Side-chain recognition between a minibinder and a bacterial oxygenase domain protein

The target is an ER-bound oxygenase mpaB/mpaB'/Rubber oxygenase catalytic domain-containing protein from Gammaproteobacteria: MSNNFDIWIVISYSWTEIGLEEQEFAKYAEKIIANHQTWEDVNSIIIKDVCASFAFESFLLFPCMLWFLMPDWEYDNDYLKNRMKSWYAKPYWTHFMNPLRVLGFPLALIFSNGVRKKLKHEYQKIILK

The starting design is a 71-residue minibinder: SVAEKFQNMLEAASKLFKAVDVFIPAKLKVIRNGGTDPDDLRELAEALADMKDHLFEAVEKEDEFDDAVAN

Predicted starting complex, target first:
Amino acid sequence: MSNNFDIWIVISYSWTEIGLEEQEFAKYAEKIIANHQTWEDVNSIIIKDVCASFAFESFLLFPCMLWFLMPDWEYDNDYLKNRMKSWYAKPYWTHFMNPLRVLGFPLALIFSNGVRKKLKHEYQKIILK
Amino acid sequence: SVAEKFQNMLEAASKLFKAVDVFIPAKLKVIRNGGTDPDDLRELAEALADMKDHLFEAVEKEDEFDDAVAN
Repeated sequence: MSNNFDIWIVISYSWTEIGLEEQEFAKYAEKIIANHQTWEDVNSIIIKDVCASFAFESFLLFPCMLWFLMPDWEYDNDYLKNRMKSWYAKPYWTHFMNPLRVLGFPLALIFSNGVRKKLKHEYQKIILK
Repeated sequence: SVAEKFQNMLEAASKLFKAVDVFIPAKLKVIRNGGTDPDDLRELAEALADMKDHLFEAVEKEDEFDDAVAN
């Protein structure tokens, strides 16, 4: 749970107009690799937990994505921390009882694709050094 | 109840959809007009604030639904 917070921070930028610079991705990749073994472990957390959590927003904000007009708000650290805690505090199966999350999950994968690719690139650069 | 929390979530989601429908034209107007018209900027700021409020409300209602399902 606690080791996953930097992943939640980075991936949350998929749902905002505000983005991260390349050097910021590199800094987060260094923090994440200190707590995880492989990219596959990190990617599993991204898809199973972060994308699934934000699937609800993905369904509701889908028209913004179609227009490439994401809002320029920011998810502050305290909000993300509480959201992450609430997500992990529930049995995983309960998350799939919300039909809007189920409908939004493929959209969350689309929303997050760019951010996931950038993080993967920086993560693998560190491993290959 | 689970049913009550589900209805609350759907109501909040409906309000968010309406707020998104206001936000998109307001943002497009600002972009189209060069981003300097104070009336356009004020309208966009109001639409963004409203959409943000409805989004966080909707996410909160979703969390309450999830809690009800878990119990």

The binder's first helix lies along a hydrophobic stretch of the target that includes Phe56, Leu60, Pro63 and Leu69. Its second helix runs past target Trp73 toward target Lys90, Asn98 and Arg101. All structures and effects on binding described here are computed, not measured in a laboratory. Each mutant is made from the working design, the best so far, which at first is the starting design.

The first mutant combines A58F and F65S. Binder Ala58 touches target Phe56, and binder Phe65 rests on target Asn98. Predicted affinity declines from that of the working design. The new Phe58 also reaches target Leu60 and Leu100, while Ser65 has no lasting partner. Either crowding or the missing ring could be responsible.

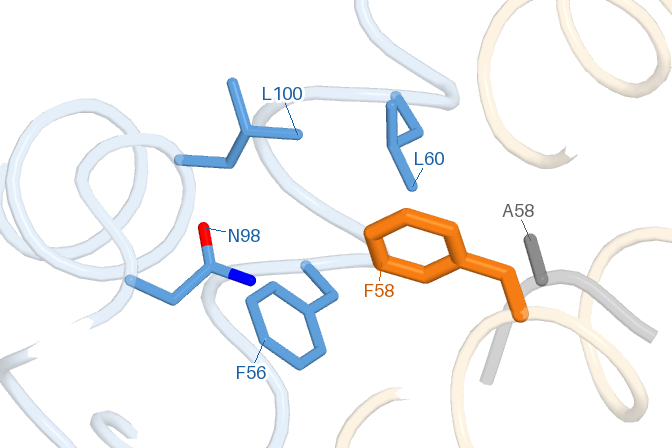
A58F, with the old side chain gray, the new one orange, and target Phe56, Leu60, Asn98 and Leu100 blue. Throughout, dashed lines are the polar contacts of just the one model drawn; the discussion ignores those that don't recur across predictions.

K52R exchanges a binder lysine lying against target Trp73 for arginine. With it in place, the binder is expected to bind about as well. Arginine keeps the contact, so either long cation seems to suit the indole ring.

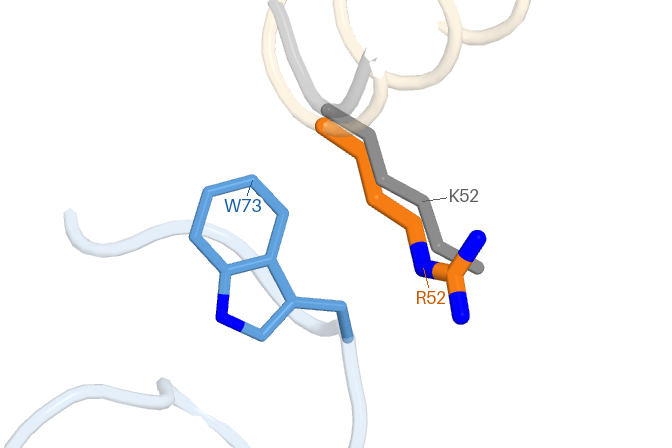
K52R beside target Trp73.

M9F replaces a binder methionine touching target Phe56, Asn98 and Leu100. With the working design as the baseline, computed affinity stays about level. The ring meets the same partners, which suggests room for a larger hydrophobic group but little reward for it.

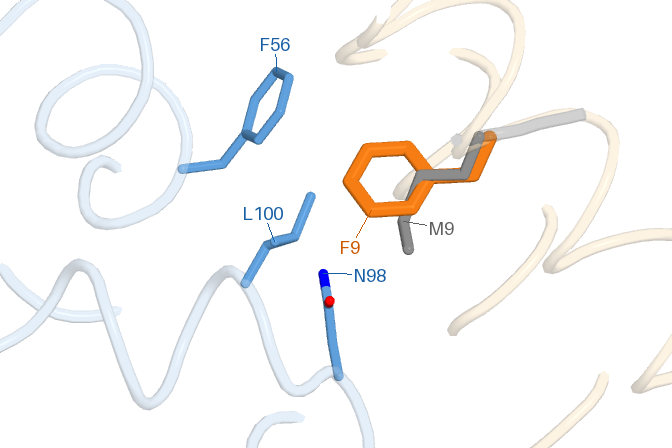
M9F with target Phe56, Asn98 and Leu100.

L16K puts lysine where binder Leu16 meets target Leu60. This mutant is predicted to underperform the working design. Lysine keeps the contact and hydrogen-bonds to the Leu60 backbone, but that probably fails to repay the cost of drawing a charge partly out of water.

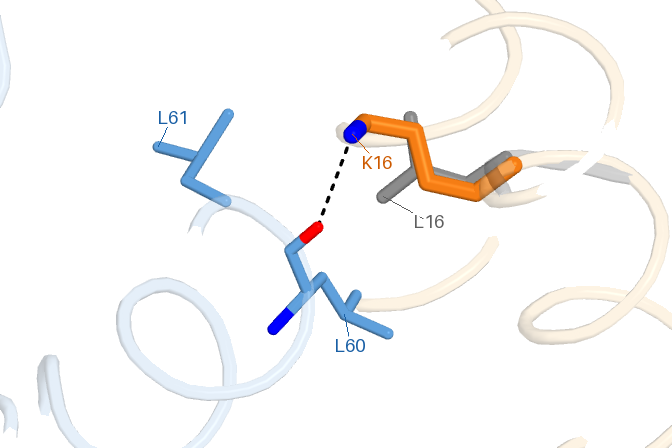
L16K near target Leu60 and Leu61.

L55F enlarges a binder leucine set against target Glu57 and Trp73. Modelled affinity shows no clear departure from the working design. Phenylalanine additionally reaches target Leu60, Leu61 and Tyr75, so a broader footprint need not be a better one.

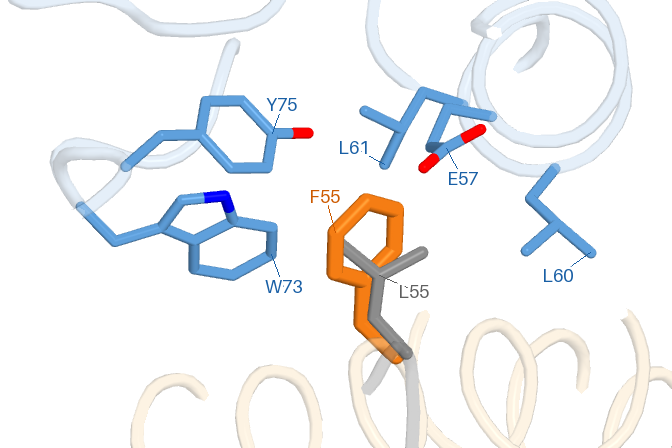
L55F among target Glu57, Leu60, Leu61, Trp73 and Tyr75.

A13E changes a binder alanine adjoining target Leu60. With glutamate in place, the binder is expected to bind worse. The contacts are unchanged, and the likely cost is a carboxylate held against a nonpolar surface with no countercharge.

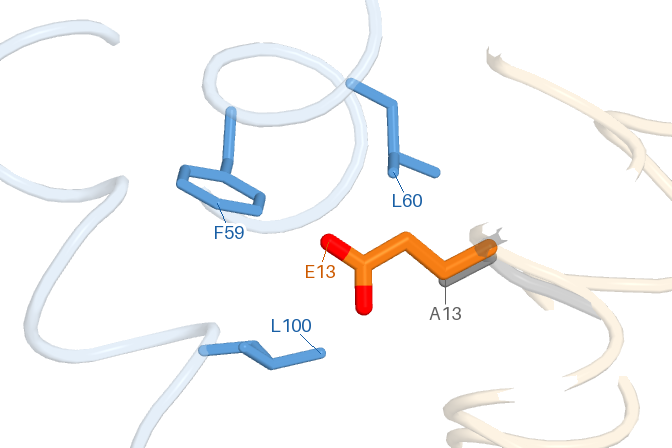
A13E near target Phe59, Leu60 and Leu100.

E62W replaces binder Glu62, which forms a salt bridge with target Arg101, hydrogen-bonds to target Asn98, and lies against target Phe56 near the like charge of target Glu57. Relative to the working design, the mutation lowers predicted affinity sharply. Tryptophan touches target Phe56, Asn98, Leu100 and Arg101 but makes neither polar bond. Bulk apparently cannot substitute for that pairing.

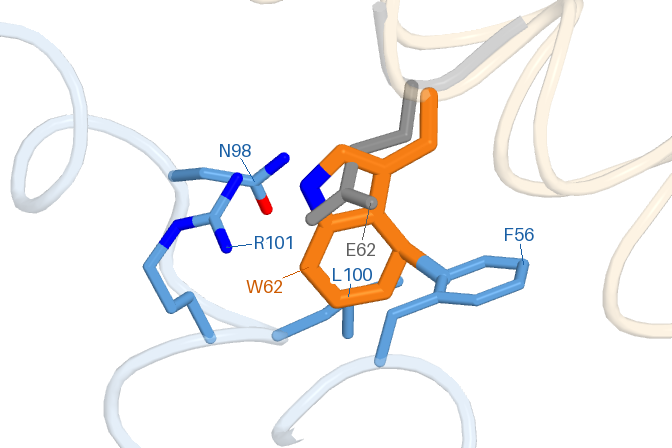
E62W with target Phe56, Asn98, Leu100 and Arg101.

K27W alters a binder lysine that pairs with target Glu17 and leans on target Leu69. The mutant falls short of the working design in predicted binding. Tryptophan retains only Leu69, making the lost salt bridge a likely cause.

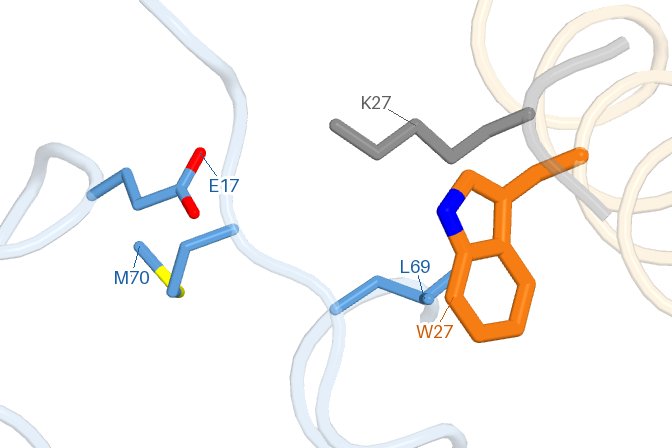
K27W with target Glu17, Leu69 and Met70.

A70S adds a hydroxyl to binder Ala70, which touches target Thr94. Computed affinity is essentially unchanged. Serine keeps the same neighbor, and this end of the helix seems to accept either small residue.

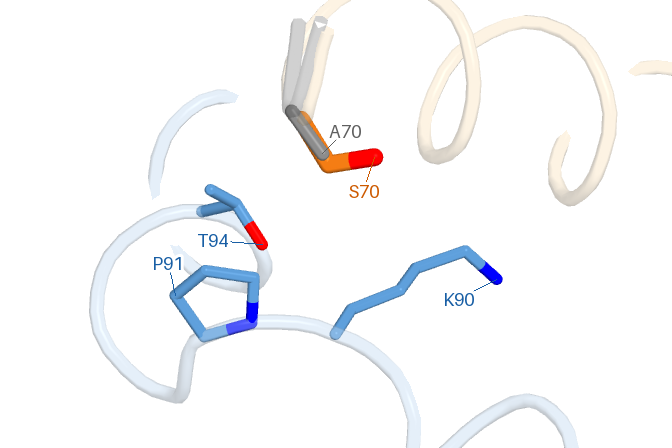
A70S near target Lys90, Pro91 and Thr94.

I24L moves the branch point of a binder side chain touching target Pro63, Cys64 and Trp67. With leucine there, binding is expected to be much the same. It trades target Trp67 for Leu69, plausibly an even exchange of nonpolar surface.

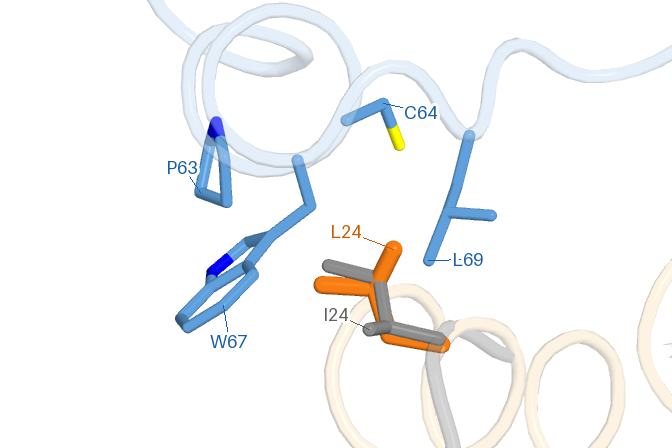
I24L with target Pro63, Cys64, Trp67 and Leu69.

F17Y modifies a binder ring resting on target Phe59 and Leu60. The mutation keeps predicted affinity near baseline. Tyrosine holds Leu60 and meets target Pro63 in place of Phe59, apparently at little cost.

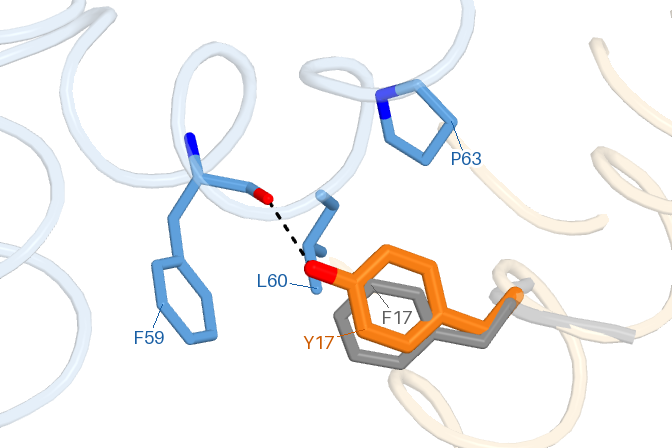
F17Y with target Phe59, Leu60 and Pro63.

F23R substitutes arginine for a binder ring touching target Cys64 and Pro71. This mutant roughly matches the working design in modelled binding. Arginine finds no stable partner, so the ring's contacts appear dispensable.

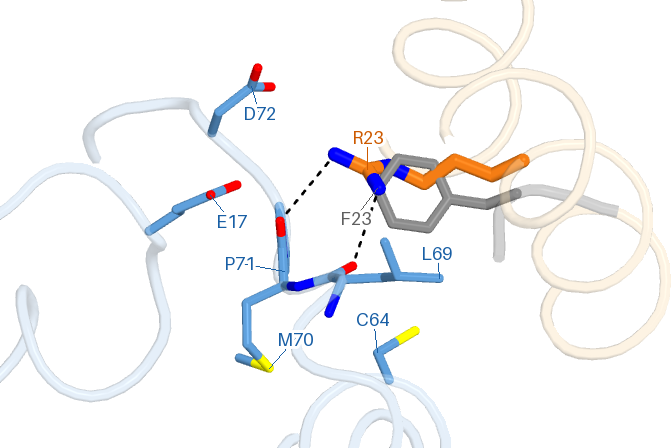
F23R near target Glu17, Cys64, Pro71 and Asp72.

F17D replaces the binder ring on target Phe59 and Leu60 with a short acid. Predicted affinity scarcely departs from that of the working design. Aspartate makes no persistent contact, which, together with the tyrosine result, suggests that this position contributes little.

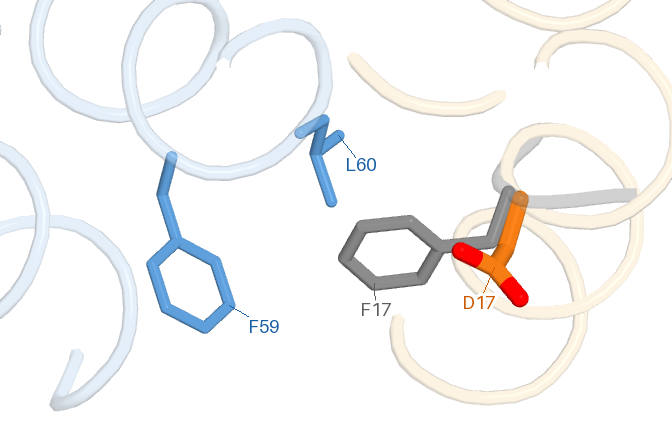
F17D near target Phe59 and Leu60.

D39E and F56R come together. Binder Asp39 has no regular target partner, while binder Phe56 lies against target Tyr75 and Tyr79. With both in place, the binder is expected to bind about equally well. Glu39 stays unengaged, and Arg56 keeps Tyr79 while forming a salt bridge with target Asp76. The ion pair may offset lost aromatic contact, though neither mutation is tested alone.

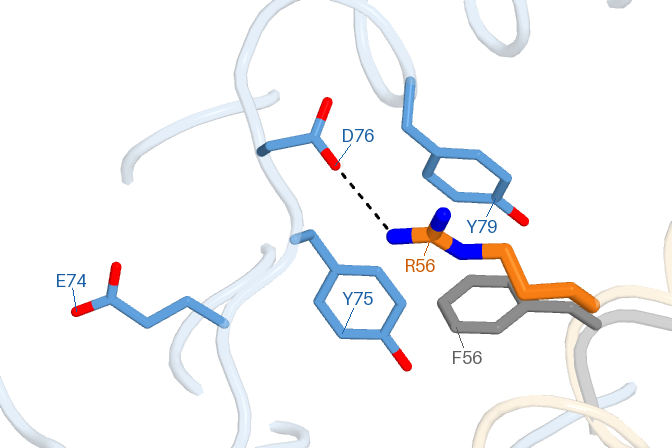
F56R with target Glu74, Tyr75, Asp76 and Tyr79.

L48N places an amide where binder Leu48 touches target Pro71 and Trp73. Against the working design, still the starting sequence, it raises predicted affinity and is carried forward. Asparagine settles against target Asp72 and hydrogen-bonds to its backbone. This loop probably suits a polar partner better than a purely hydrophobic one.

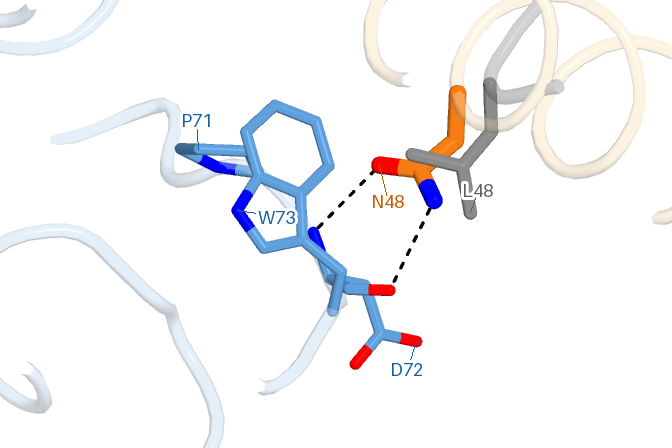
L48N with target Pro71, Asp72 and Trp73.

M9L and F17L are made on this new background, where binder Met9 touches target Phe56, Asn98 and Leu100, and binder Phe17 touches target Phe59, Leu60 and Pro63. The mutant underperforms the working design in computed binding and is set aside. Leu9 loses Asn98, and Leu17 keeps only Leu60. The earlier tolerance at position 17 casts suspicion on M9L, especially as methionine and phenylalanine both reach Asn98, but the effects are not separated.

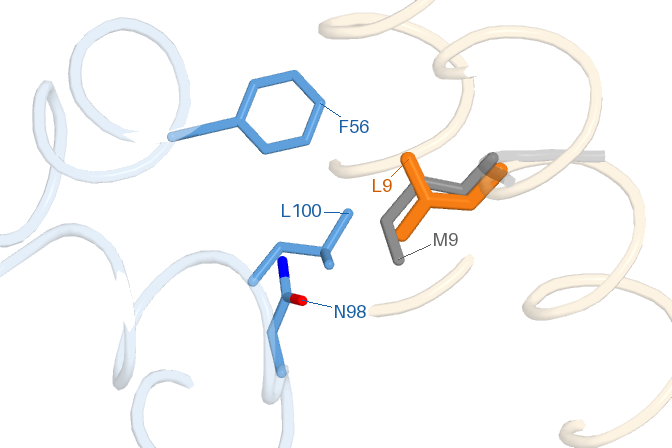
M9L with target Phe56, Asn98 and Leu100.

L16T and K52R change the binder residues lying on target Leu60 and Trp73, respectively. Predicted affinity improves, and both mutations join the working design. Each residue keeps its partner, while binder Ile24 and Leu28 regain target Trp67 amid other small shifts. K52R alone was neutral on the starting sequence, which hints at threonine or the combination. Unlike lysine, threonine is compact and uncharged, and may sit more easily beside Leu60.

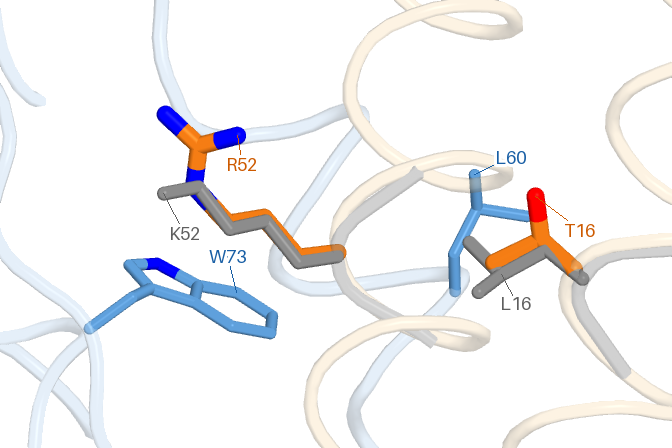
L16T and K52R with target Leu60 and Trp73.

I24M gives an unbranched chain to binder position 24, where isoleucine now touches target Pro63, Cys64, Trp67 and Leu69. With the working design as the baseline, the mutation raises computed affinity and is kept. Methionine retains all but Trp67, while binder Val20 gains target Cys64 and binder Phe23 gains target Leu69. Flexibility may allow a closer fit, but leucine reached the same partners on the starting sequence without benefit, so these contacts alone do not explain the gain.

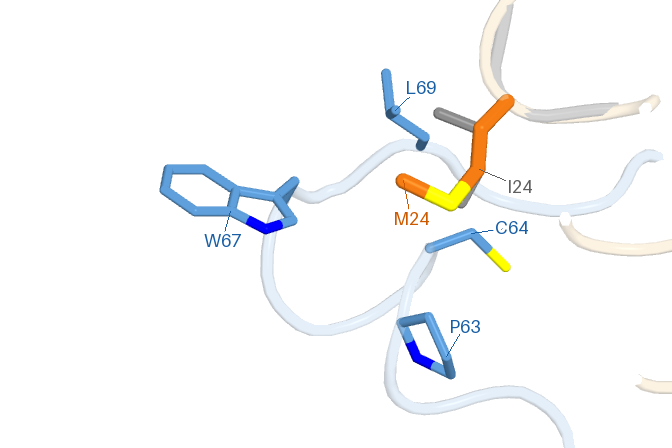
I24M with target Pro63, Cys64, Trp67 and Leu69.

The best design overall carries L16T, I24M, L48N and K52R. Its interface is modelled with confidence, and it is predicted to bind far better than the start. Its sequence is: SVAEKFQNMLEAASKTFKAVDVFMPAKLKVIRNGGTDPDDLRELAEANADMRDHLFEAVEKEDEFDDAVAN

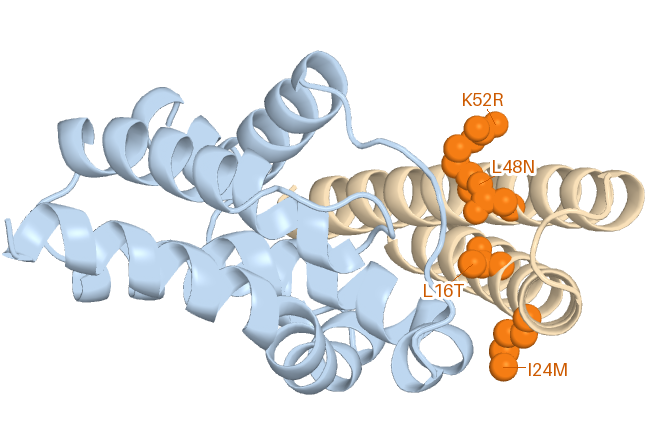
The final complex, with the target pale blue, the binder pale orange and side chains that differ from the start as orange spheres.

The predictions favor a binder that covers the target's hydrophobic stretch and pairs with the polar groups around it. The clearest preference is for glutamate at binder position 62, facing target Arg101 and Asn98. Lysine is favored at 27, opposite target Glu17, and asparagine at 48, against the backbone of target Asp72. Binder Asp63, Asp66 and Asp67 extend the charge pairing to target Lys90 and Arg101, although no mutant tests them.

Along the hydrophobic stretch, the predictions favor flexible methionine at binder position 24, methionine or phenylalanine at 9, and uncharged residues beside target Leu60: alanine at 13 and threonine at 16, the latter tested only together with arginine at 52. Binder positions 17 and 23 tolerate even a charged replacement, and a ring at 55 adds little. The changes to avoid are a charge at 13 or 16, the paired mutations A58F with F65S and M9L with F17L, and the exchange of a salt bridge for aromatic bulk at 27 or, above all, at 62.